Interviewer: The target is a GTP-binding protein from Candidatus Lokiarchaeota.

Target sequence: MNKYIHFTLEVGIISDKNDLFKFKIPLFGTSNVGKTSLILRFVNESFVNDIKKTIGTNFLVKDFEMDRKNIRLLIWDIGGQAQFSNMRTVYFKGSNAAIGVFDITSSDSILKIPKWIATIEKLGLKIPMLLLGNKYDLAPNMQIVKEKEIKELISQVSKQMGVPVEFMYTSALNGLNVEEAFSIIAKMCIENSPK

Starting minibinder: GKEELEKLLVELFDRVHEYFTRVFLMNESDAKELQKEAKAVEKFIKVAEKEGVDKAELKFIKNVYNFAKNQLDKIVAIIKARQ

Predicted starting complex, target first:
């Protein structure tokens, strides 16, 4: 039995007596922006590769404590299934928040974010958003996406969706803001949960 | 026609995706309900296969289902061993 399967069994069973906040969070963005690498930063690399090989997509179950609350995040990366465009909306159903990822070295990657937002909007979802400018370890020399473009994206998404929108630079290579991103999205989910 | 088969695949994936989500977010008390849901999902997979949906798309959906089912089976075994 590999480590993740054992770990999942140990934390996949939560007593009904425990207060556990459970959130589903789709991770969207074009291929090669580093979504898989962000997932690998949180879990054992061999586990993520085994899941992708088995079912052709990535997900993460992350348990942690924040502000004395027990939290479970299910993060689903379905980027490899873009060919099933009619299935795109399925990924967002029942989501509590969403994480959009672009690559600061790729203008195309940030330009594609609004198309994903339109999909979420069509579902009528009013969920908080966290936008990640990934590969910040390559800044400033390789950075193509500038602060102005990022500010315009945040403004556009905020106006279009009418929901809380946060932004962070990240790097899966050196770990910049990776744990912070998951903490912030969990906090946003808690603040927007019905009581 | 082709449009009807695509709609069937989307409906199947919607149900498989919901099942997958519930398995990975489950409490102990969900186990019996999810075992019943697994049987319904398997039936739906068989219906979709019989109707002649795209084989590659069906294989992907089956892989997602089977991964979640294997996880559920392991969780159930652990619950029973603890009792």
């Amino acid at each position: 039995m590999n480590k993740y399967i054992h770990f999942t069994l140990e934390v996949g069973i939560i007593s009904d007596k425990n207060d556990l906040f459970k959130f589903k969070i789709p991770l969207f963005g074009t291929s090669n922006v580093g979504k898989t690498s962000l997932i690998l930063r949180f879990v054992n690399e061999s586990f993520v590769n085994d899941i992708k090989k088995t079912i052709g997509t990535n997900f993460l179950v992350k348990d942690f404590e924040m502000d004395r609350k027990n939290i479970r995040l299910l993060i689903w990366d379905i980027g490899g299934q873009a060919q099933f465009s009619n299935m795109r909306t399925v990924y967002f159903k029942g989501s509590n928040a969403a994480i959009g990822v672009f690559d600061i070295t790729s203008s195309d990657s940030i330009l594609k974010i609004p198309k994903w937002i339109a999909t979420i909007e069509k579902l009528g979802l009013k969920i908080p958003m966290l936008l990640l400018g990934n590969k910040y370890d390559l800044a400033p020399n390789m950075q193509i996406v500038k602060e102005k473009e990022i500010k315009e994206l945040i403004s556009q998404v905020s106006k279009q969706m009418g929901v809380p929108v946060e932004f962070m630079y990240t790097s899966a290579l050196n770990g910049l803001n990776v744990e912070e991103a998951f903490s912030i999205i969990a906090k946003m989910c808690i603040e927007n949960s019905p009581k | 026609g082709k449009e009807e088969l695509e709609k069937l695949l989307v409906e199947l994936f919607d149900r498989v995706h919901e099942y997958f989500t519930r398995v990975f977010l489950m409490n102990e008390s969900d186990a019996k309900e999810l075992q019943k849901e697994a049987k319904a999902v398997e039936k739906f997979i068989k219906v979709a296969e019989k109707e002649g949906v795209d084989k590659a798309e069906l294989k992907f959906i089956k892989n997602v289902y089977n991964f979640a089912k294997n996880q559920l089976d392991k969780i159930v075994a652990i619950i029973k061993a603890r009792q």

Designer: Every structure and binding outcome here is a computed prediction, not a measurement.

Interviewer: Take F13Y/F24L. In helix 1, binder F13 touches target M87, V90 and Y91, and binder F24 touches target T8, F59, V61 and L74. Is the pair expected to enhance or reduce affinity?

Designer: It is expected to reduce it. Y13 keeps only target M87, L24 only F59 and L74, and binder H17 loses its hydrogen bond to target K24. An added hydroxyl and a smaller side chain may both fit these hydrophobic patches less well.

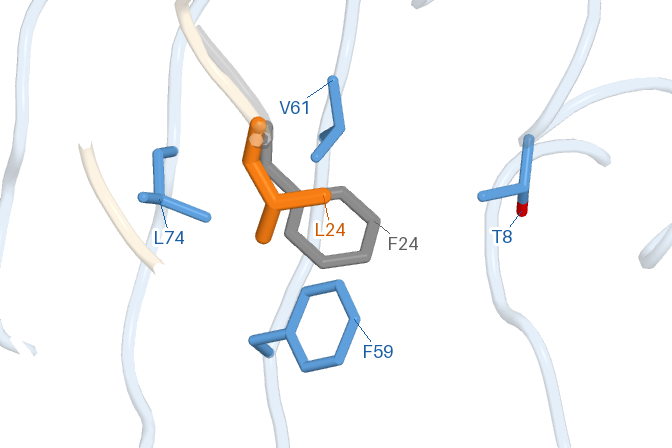
F24L beside target T8, F59, V61 and L74, with the old side chain gray, the new one orange and target residues blue. The close-ups each come from a single predicted structure, whose polar contacts are dashed; the description keeps to bonds found in a majority of the models.

Interviewer: Next is L25M/F60L. L25 meets target K22, R72 and L74, while F60, in helix 3, meets target I55 and F84. Does this variant bind worse than the working design, which is still the starting sequence?

Designer: Yes, it is predicted to be far worse. No reliable bound arrangement emerges, so contacts cannot explain the result.

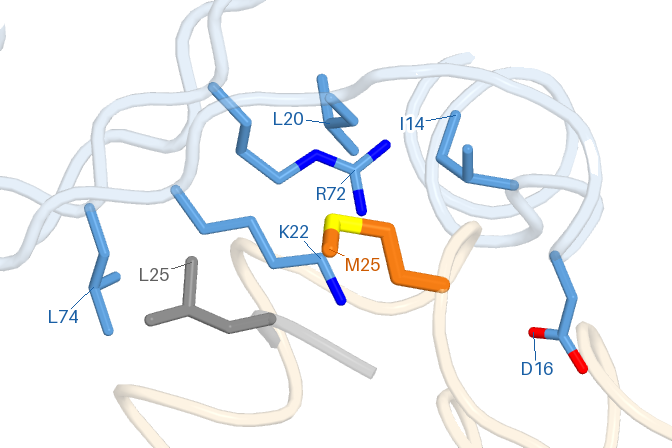
L25M overlaid on the earlier design's pose, near target K22, R72 and L74.

Interviewer: Consider F24Y/L25F/E57L. Positions 24 and 25 start from those same contacts, and E57 in helix 3 touches target F84. Does this favor or disfavor binding?

Designer: It favors predicted binding and becomes the working design. Y24 lies against target V11, F59 and V61 and makes a backbone hydrogen bond to R72. F25 adds target F23 and K24, while L57 stays on F84. A broader ring across the target's strands and a nonpolar partner for F84 both seem helpful, though the credit cannot be divided.

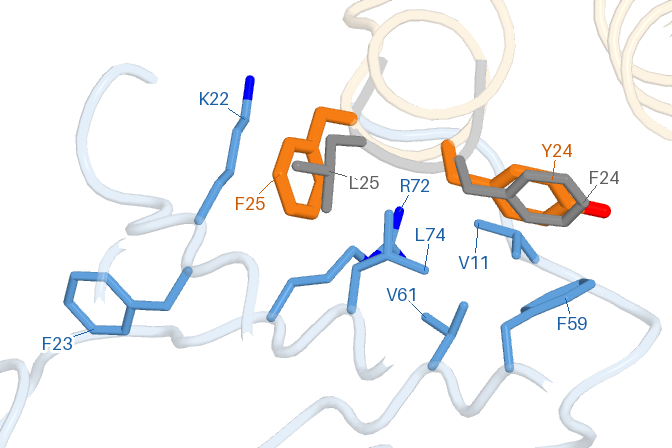
L25F and F24Y with target V11, K22, F23, F59, V61, R72 and L74.

Interviewer: In V10W/F60L, V10 of helix 1 touches target N86, and F60 now rests on target G56, T57, Q81 and M87. Is this a stronger binder or a weaker one?

Designer: A much weaker one in the prediction, with no dependable placement on the target. F60L has now appeared twice with that result, which casts suspicion on it, though tryptophan could also be too bulky at 10.

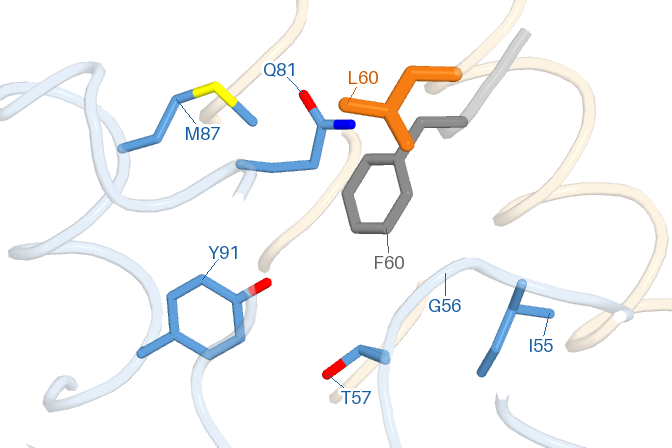
F60L superimposed on the earlier design's pose, near target G56, T57, Q81 and M87.

Interviewer: Does V10L/F25M leave binding unchanged? V10 sits by target N86, and F25 spans target K22, F23, K24, R72 and L74.

Designer: No, predicted binding goes down. L10 moves to target M87, and M25 loses R72. Flexible methionine may cover the strands less fully than a flat ring.

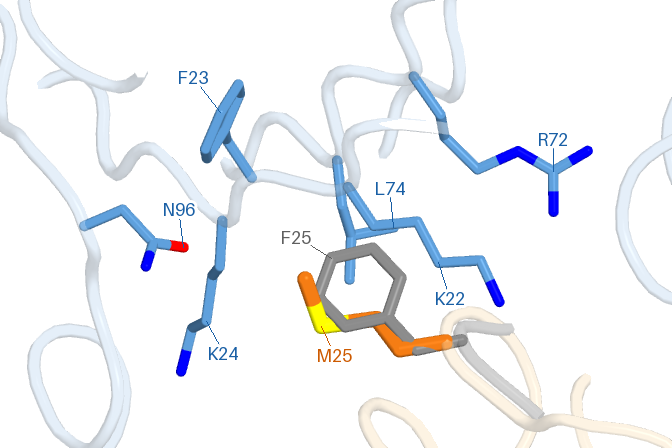
F25M among target K22, F23, K24, R72 and L74.

Interviewer: L57E/N63D alters helix 3, where L57 touches target F84, and N63 touches target I55 and hydrogen-bonds to the T54 backbone. Should affinity rise or fall?

Designer: It is expected to fall sharply, and the bound position becomes uncertain. The starting design accommodates E57, so I suspect N63D or the combination. Aspartate adds charge and cannot donate a side-chain hydrogen bond as asparagine can.

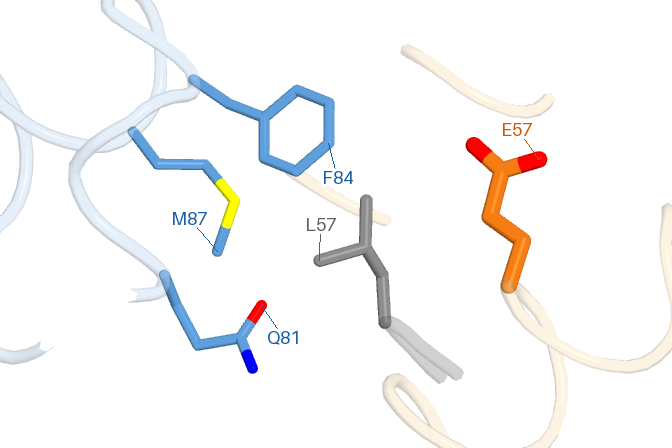
L57E laid over the earlier design's pose, with target Q81, F84 and M87.

Interviewer: Now F13V/D14I/H17W, in helix 1. All three original residues touch target V90. F13 also meets target M87 and Y91, D14 forms a salt bridge with K93, and H17 meets W76 and Y91 and hydrogen-bonds to K24. Is the variant worse?

Designer: Yes, far worse by prediction, and the binder shifts. V13 loses target Y91, I14 gives up the salt bridge and only grazes V90, and W17 loses K24. Extra hydrophobicity at 14 and 17 apparently cannot make up for the lost fit and charge pairing.

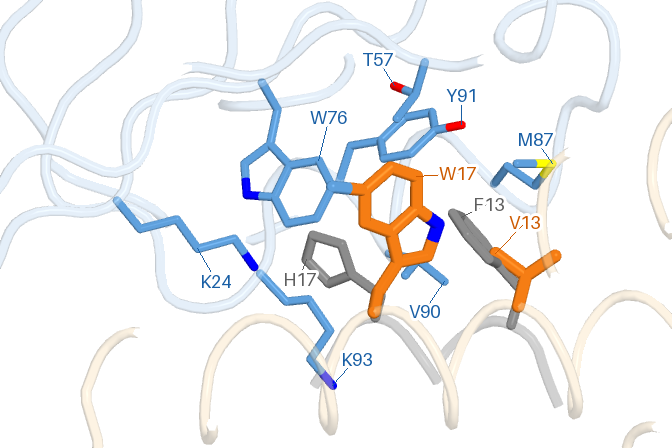
H17W and F13V with target K24, W76, M87, V90, Y91 and K93.

Interviewer: In F20L/N27F, helix 1's F20 lies on target F59 and W76, and loop residue N27 brushes target I14, S15, D16 and K22. What does this do for binding?

Designer: It disfavors binding in the model. L20 keeps both partners, and F27 settles against target D16, K17 and K22. Leucine may suit the aromatic pair less well, and charged neighbors are probably poor company for phenylalanine.

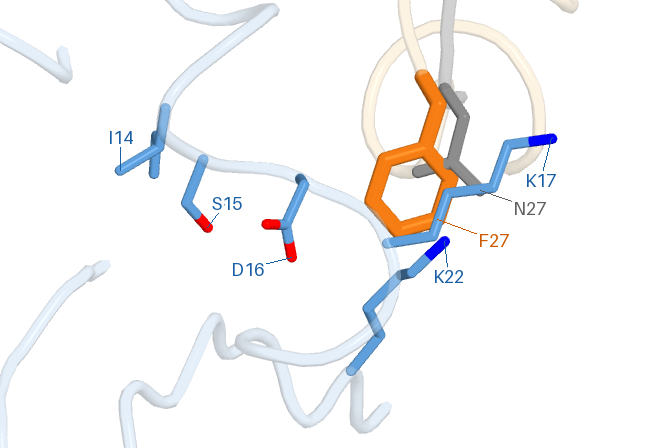
N27F beside target I14, S15, D16, K17 and K22.

Interviewer: F25T/I78M changes the ring spanning the target's strands and a helix 3 residue touching target I13. Stronger or weaker?

Designer: Much weaker, as predicted. M78 still reaches target I13, but T25 retains only K22, and binder T21 loses target L74. The backbone hydrogen bond at 25 survives, suggesting that side-chain coverage is what is missing.

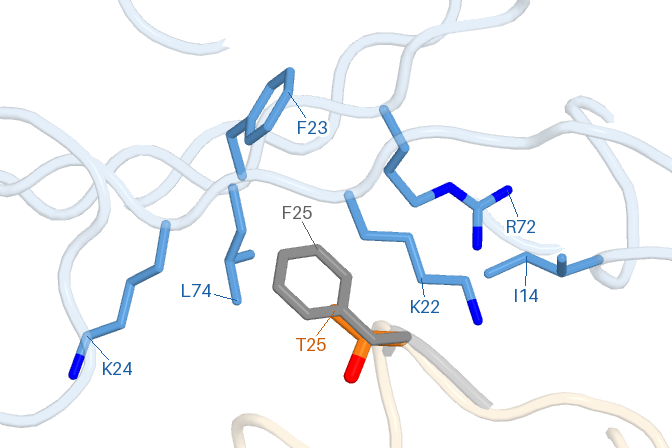
F25T with target K22, F23, K24, R72 and L74.

Interviewer: Take H17F/Y24F/L57Q. H17 hydrogen-bonds to target K24 and touches W76, V90 and Y91. Y24 covers target V11, F59 and V61, and L57 meets F84. Does binding stay the same?

Designer: Yes, predicted binding is about the same, and the working design stays. F17 keeps the packing without the hydrogen bond, and F24 loses target V11. Q57 adds target M87 and a hydrogen bond to N86, so gains may offset losses.

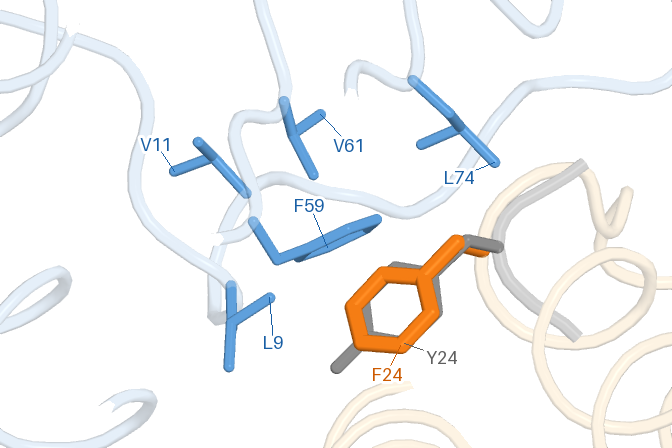
Y24F with target L9, V11, F59, V61 and L74.

Interviewer: In F25Y/I79V, F25 holds the strands around target K22, while I79 in helix 3 skims target I13. Is the expected effect enhancing or reducing?

Designer: Strongly reducing, in the prediction. The binder moves, Y25 ends up at target V61, hydrogen-bonding to its backbone, and V79 has no lasting contact. Binder H17 also loses target K24. Perhaps the original site has no room for the hydroxyl.

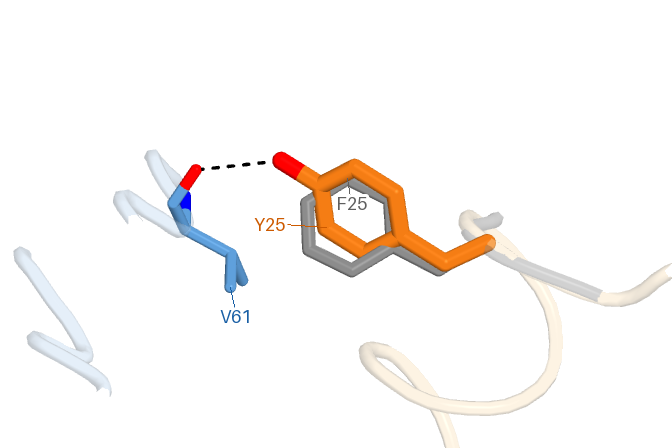
F25Y near target V61, with the old binder overlaid on the new pose.

Interviewer: F60N/F67L/R82Q is all in helix 3. F60 touches target G56, T57, Q81 and M87, F67 touches I55 and F59, and R82 grazes I13. Is it worse than the working design?

Designer: Yes, it is predicted to be worse. N60 hardly reaches target Q81, L67 loses F59, and Q82 makes no persistent contact. Removing both rings probably leaves too little of this helix against the target.

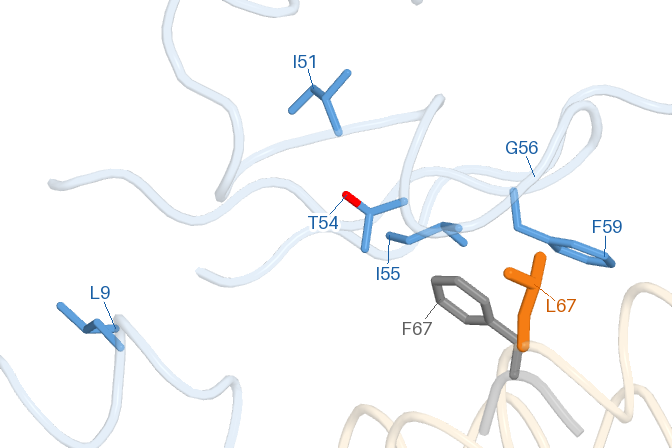
F67L with target T54, I55, G56 and F59.

Interviewer: Consider F20H/V64I. F20 rests on target F59 and W76, and V64 in helix 3 only just reaches target I55 and W76. Favorable or unfavorable?

Designer: The prediction is favorable, and this becomes the working design. H20 keeps both aromatic partners, and I64 now packs against target W76. Binder Y24, F60 and F67 gain target T54, N58 and G56 respectively, though F60 loses M87. Isoleucine's extra carbon may fill a gap while histidine preserves a flat ring, but neither edit is tested alone.

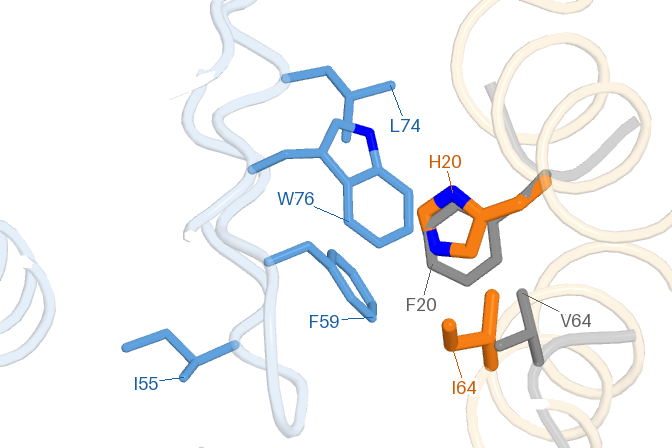
F20H and V64I with target I55, F59, L74 and W76.

Interviewer: With V10Y/H17Q, V10 starts on target N86, and H17 on target K24, W76, V90 and Y91. Stronger or weaker?

Designer: The model makes it much weaker. Y10 goes to target V90. Q17 keeps the hydrogen bond to K24 but stops packing against K24 and Y91, so that bond alone seems insufficient.

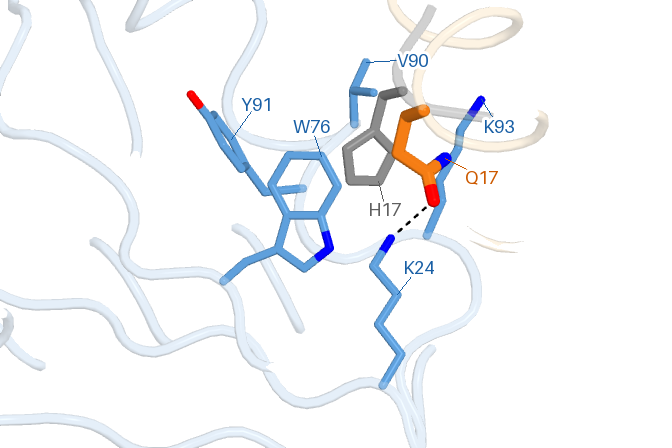
H17Q with target K24, W76, V90, Y91 and K93.

Interviewer: H17Q/A56K pairs that same edit with one at A56, a helix 3 residue without a stable target contact. Is binding unchanged?

Designer: No, computed binding drops steeply. K56 makes no stable contact either, and Q17 loses the same packing. That points to H17Q, and probably to the missing ring, since the variant carrying F17 holds up.

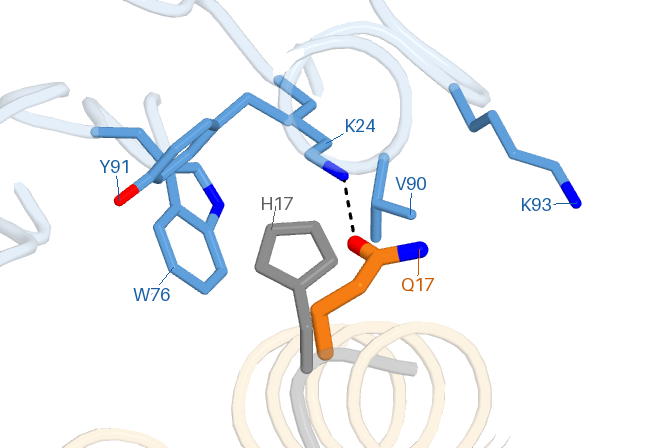
H17Q beside target K24, W76, V90 and Y91.

Interviewer: In V10I/H20F/F60H, V10 touches target N86, H20 touches F59 and W76, and F60 touches N58 and Q81. Is affinity expected to improve or decline?

Designer: It is expected to decline. I10 keeps target N86 and F20 adds L74, but H60 loses N58, and binder Y24 loses target T54. The result fits a preference for phenylalanine at 60 or histidine at 20, without separating them.

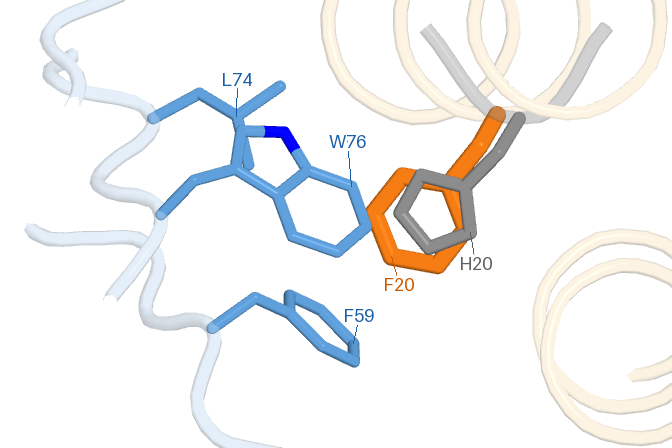
H20F with target F59, L74 and W76.

Interviewer: Take T21V/Q71L. T21 in helix 1 touches target L74, and Q71 in helix 3 hydrogen-bonds to the backbone of target V11. Is this variant worse?

Designer: Yes, far worse in the prediction, with the binder displaced. V21 keeps target L74, but L71 only brushes L9, and binder E28 loses target I13. Leucine's side chain cannot form the hydrogen bond, which may have helped position helix 3.

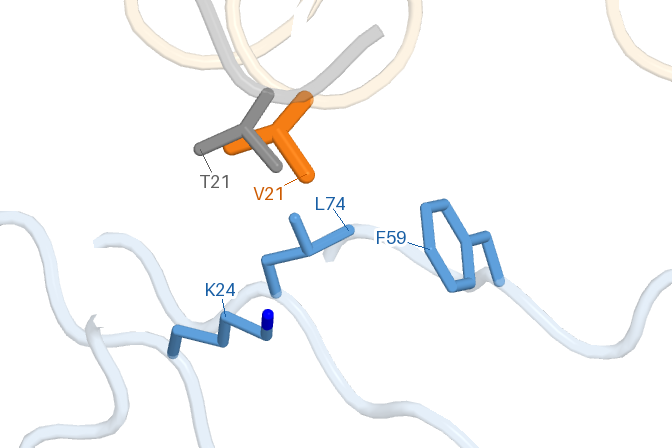
T21V with target K24, F59 and L74.

Interviewer: Which design comes out best overall?

Designer: The one carrying F20H/F24Y/L25F/E57L/V64I. Its modelled interface is confident, and it is predicted to bind far better than the start.

Its sequence is: GKEELEKLLVELFDRVHEYHTRVYFMNESDAKELQKEAKAVEKFIKVAEKEGVDKALLKFIKNIYNFAKNQLDKIVAIIKARQ

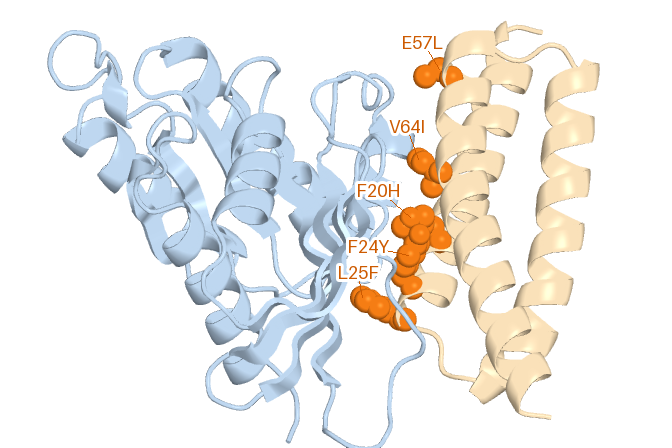
The final complex, with the target pale blue, the binder pale orange and side chains that differ from the start as orange spheres.

Interviewer: What does this target want from a binder?

Designer: The predictions favor rings along helix 1: F13 against target M87, V90 and Y91, histidine or possibly phenylalanine at 17 by W76 and Y91, H20 and Y24 over F59, and F25 across K22, F23, K24, R72 and L74. On helix 3 they favor keeping F60 and F67, with hydrophobic L57 on target F84, I64 on W76, and I75 and I78 on I13. Position 57 may also accept glutamine.

They also favor retaining small V10, D14 for its salt bridge to target K93, and the neutral amides N63 and Q71. Variants fare worse with glutamine at 17, methionine, threonine or tyrosine at 25, or leucine, asparagine or histidine at 60. Because edits always come in groups, these preferences are inferences, best supported where a pattern recurs, at 17, 25 and 60.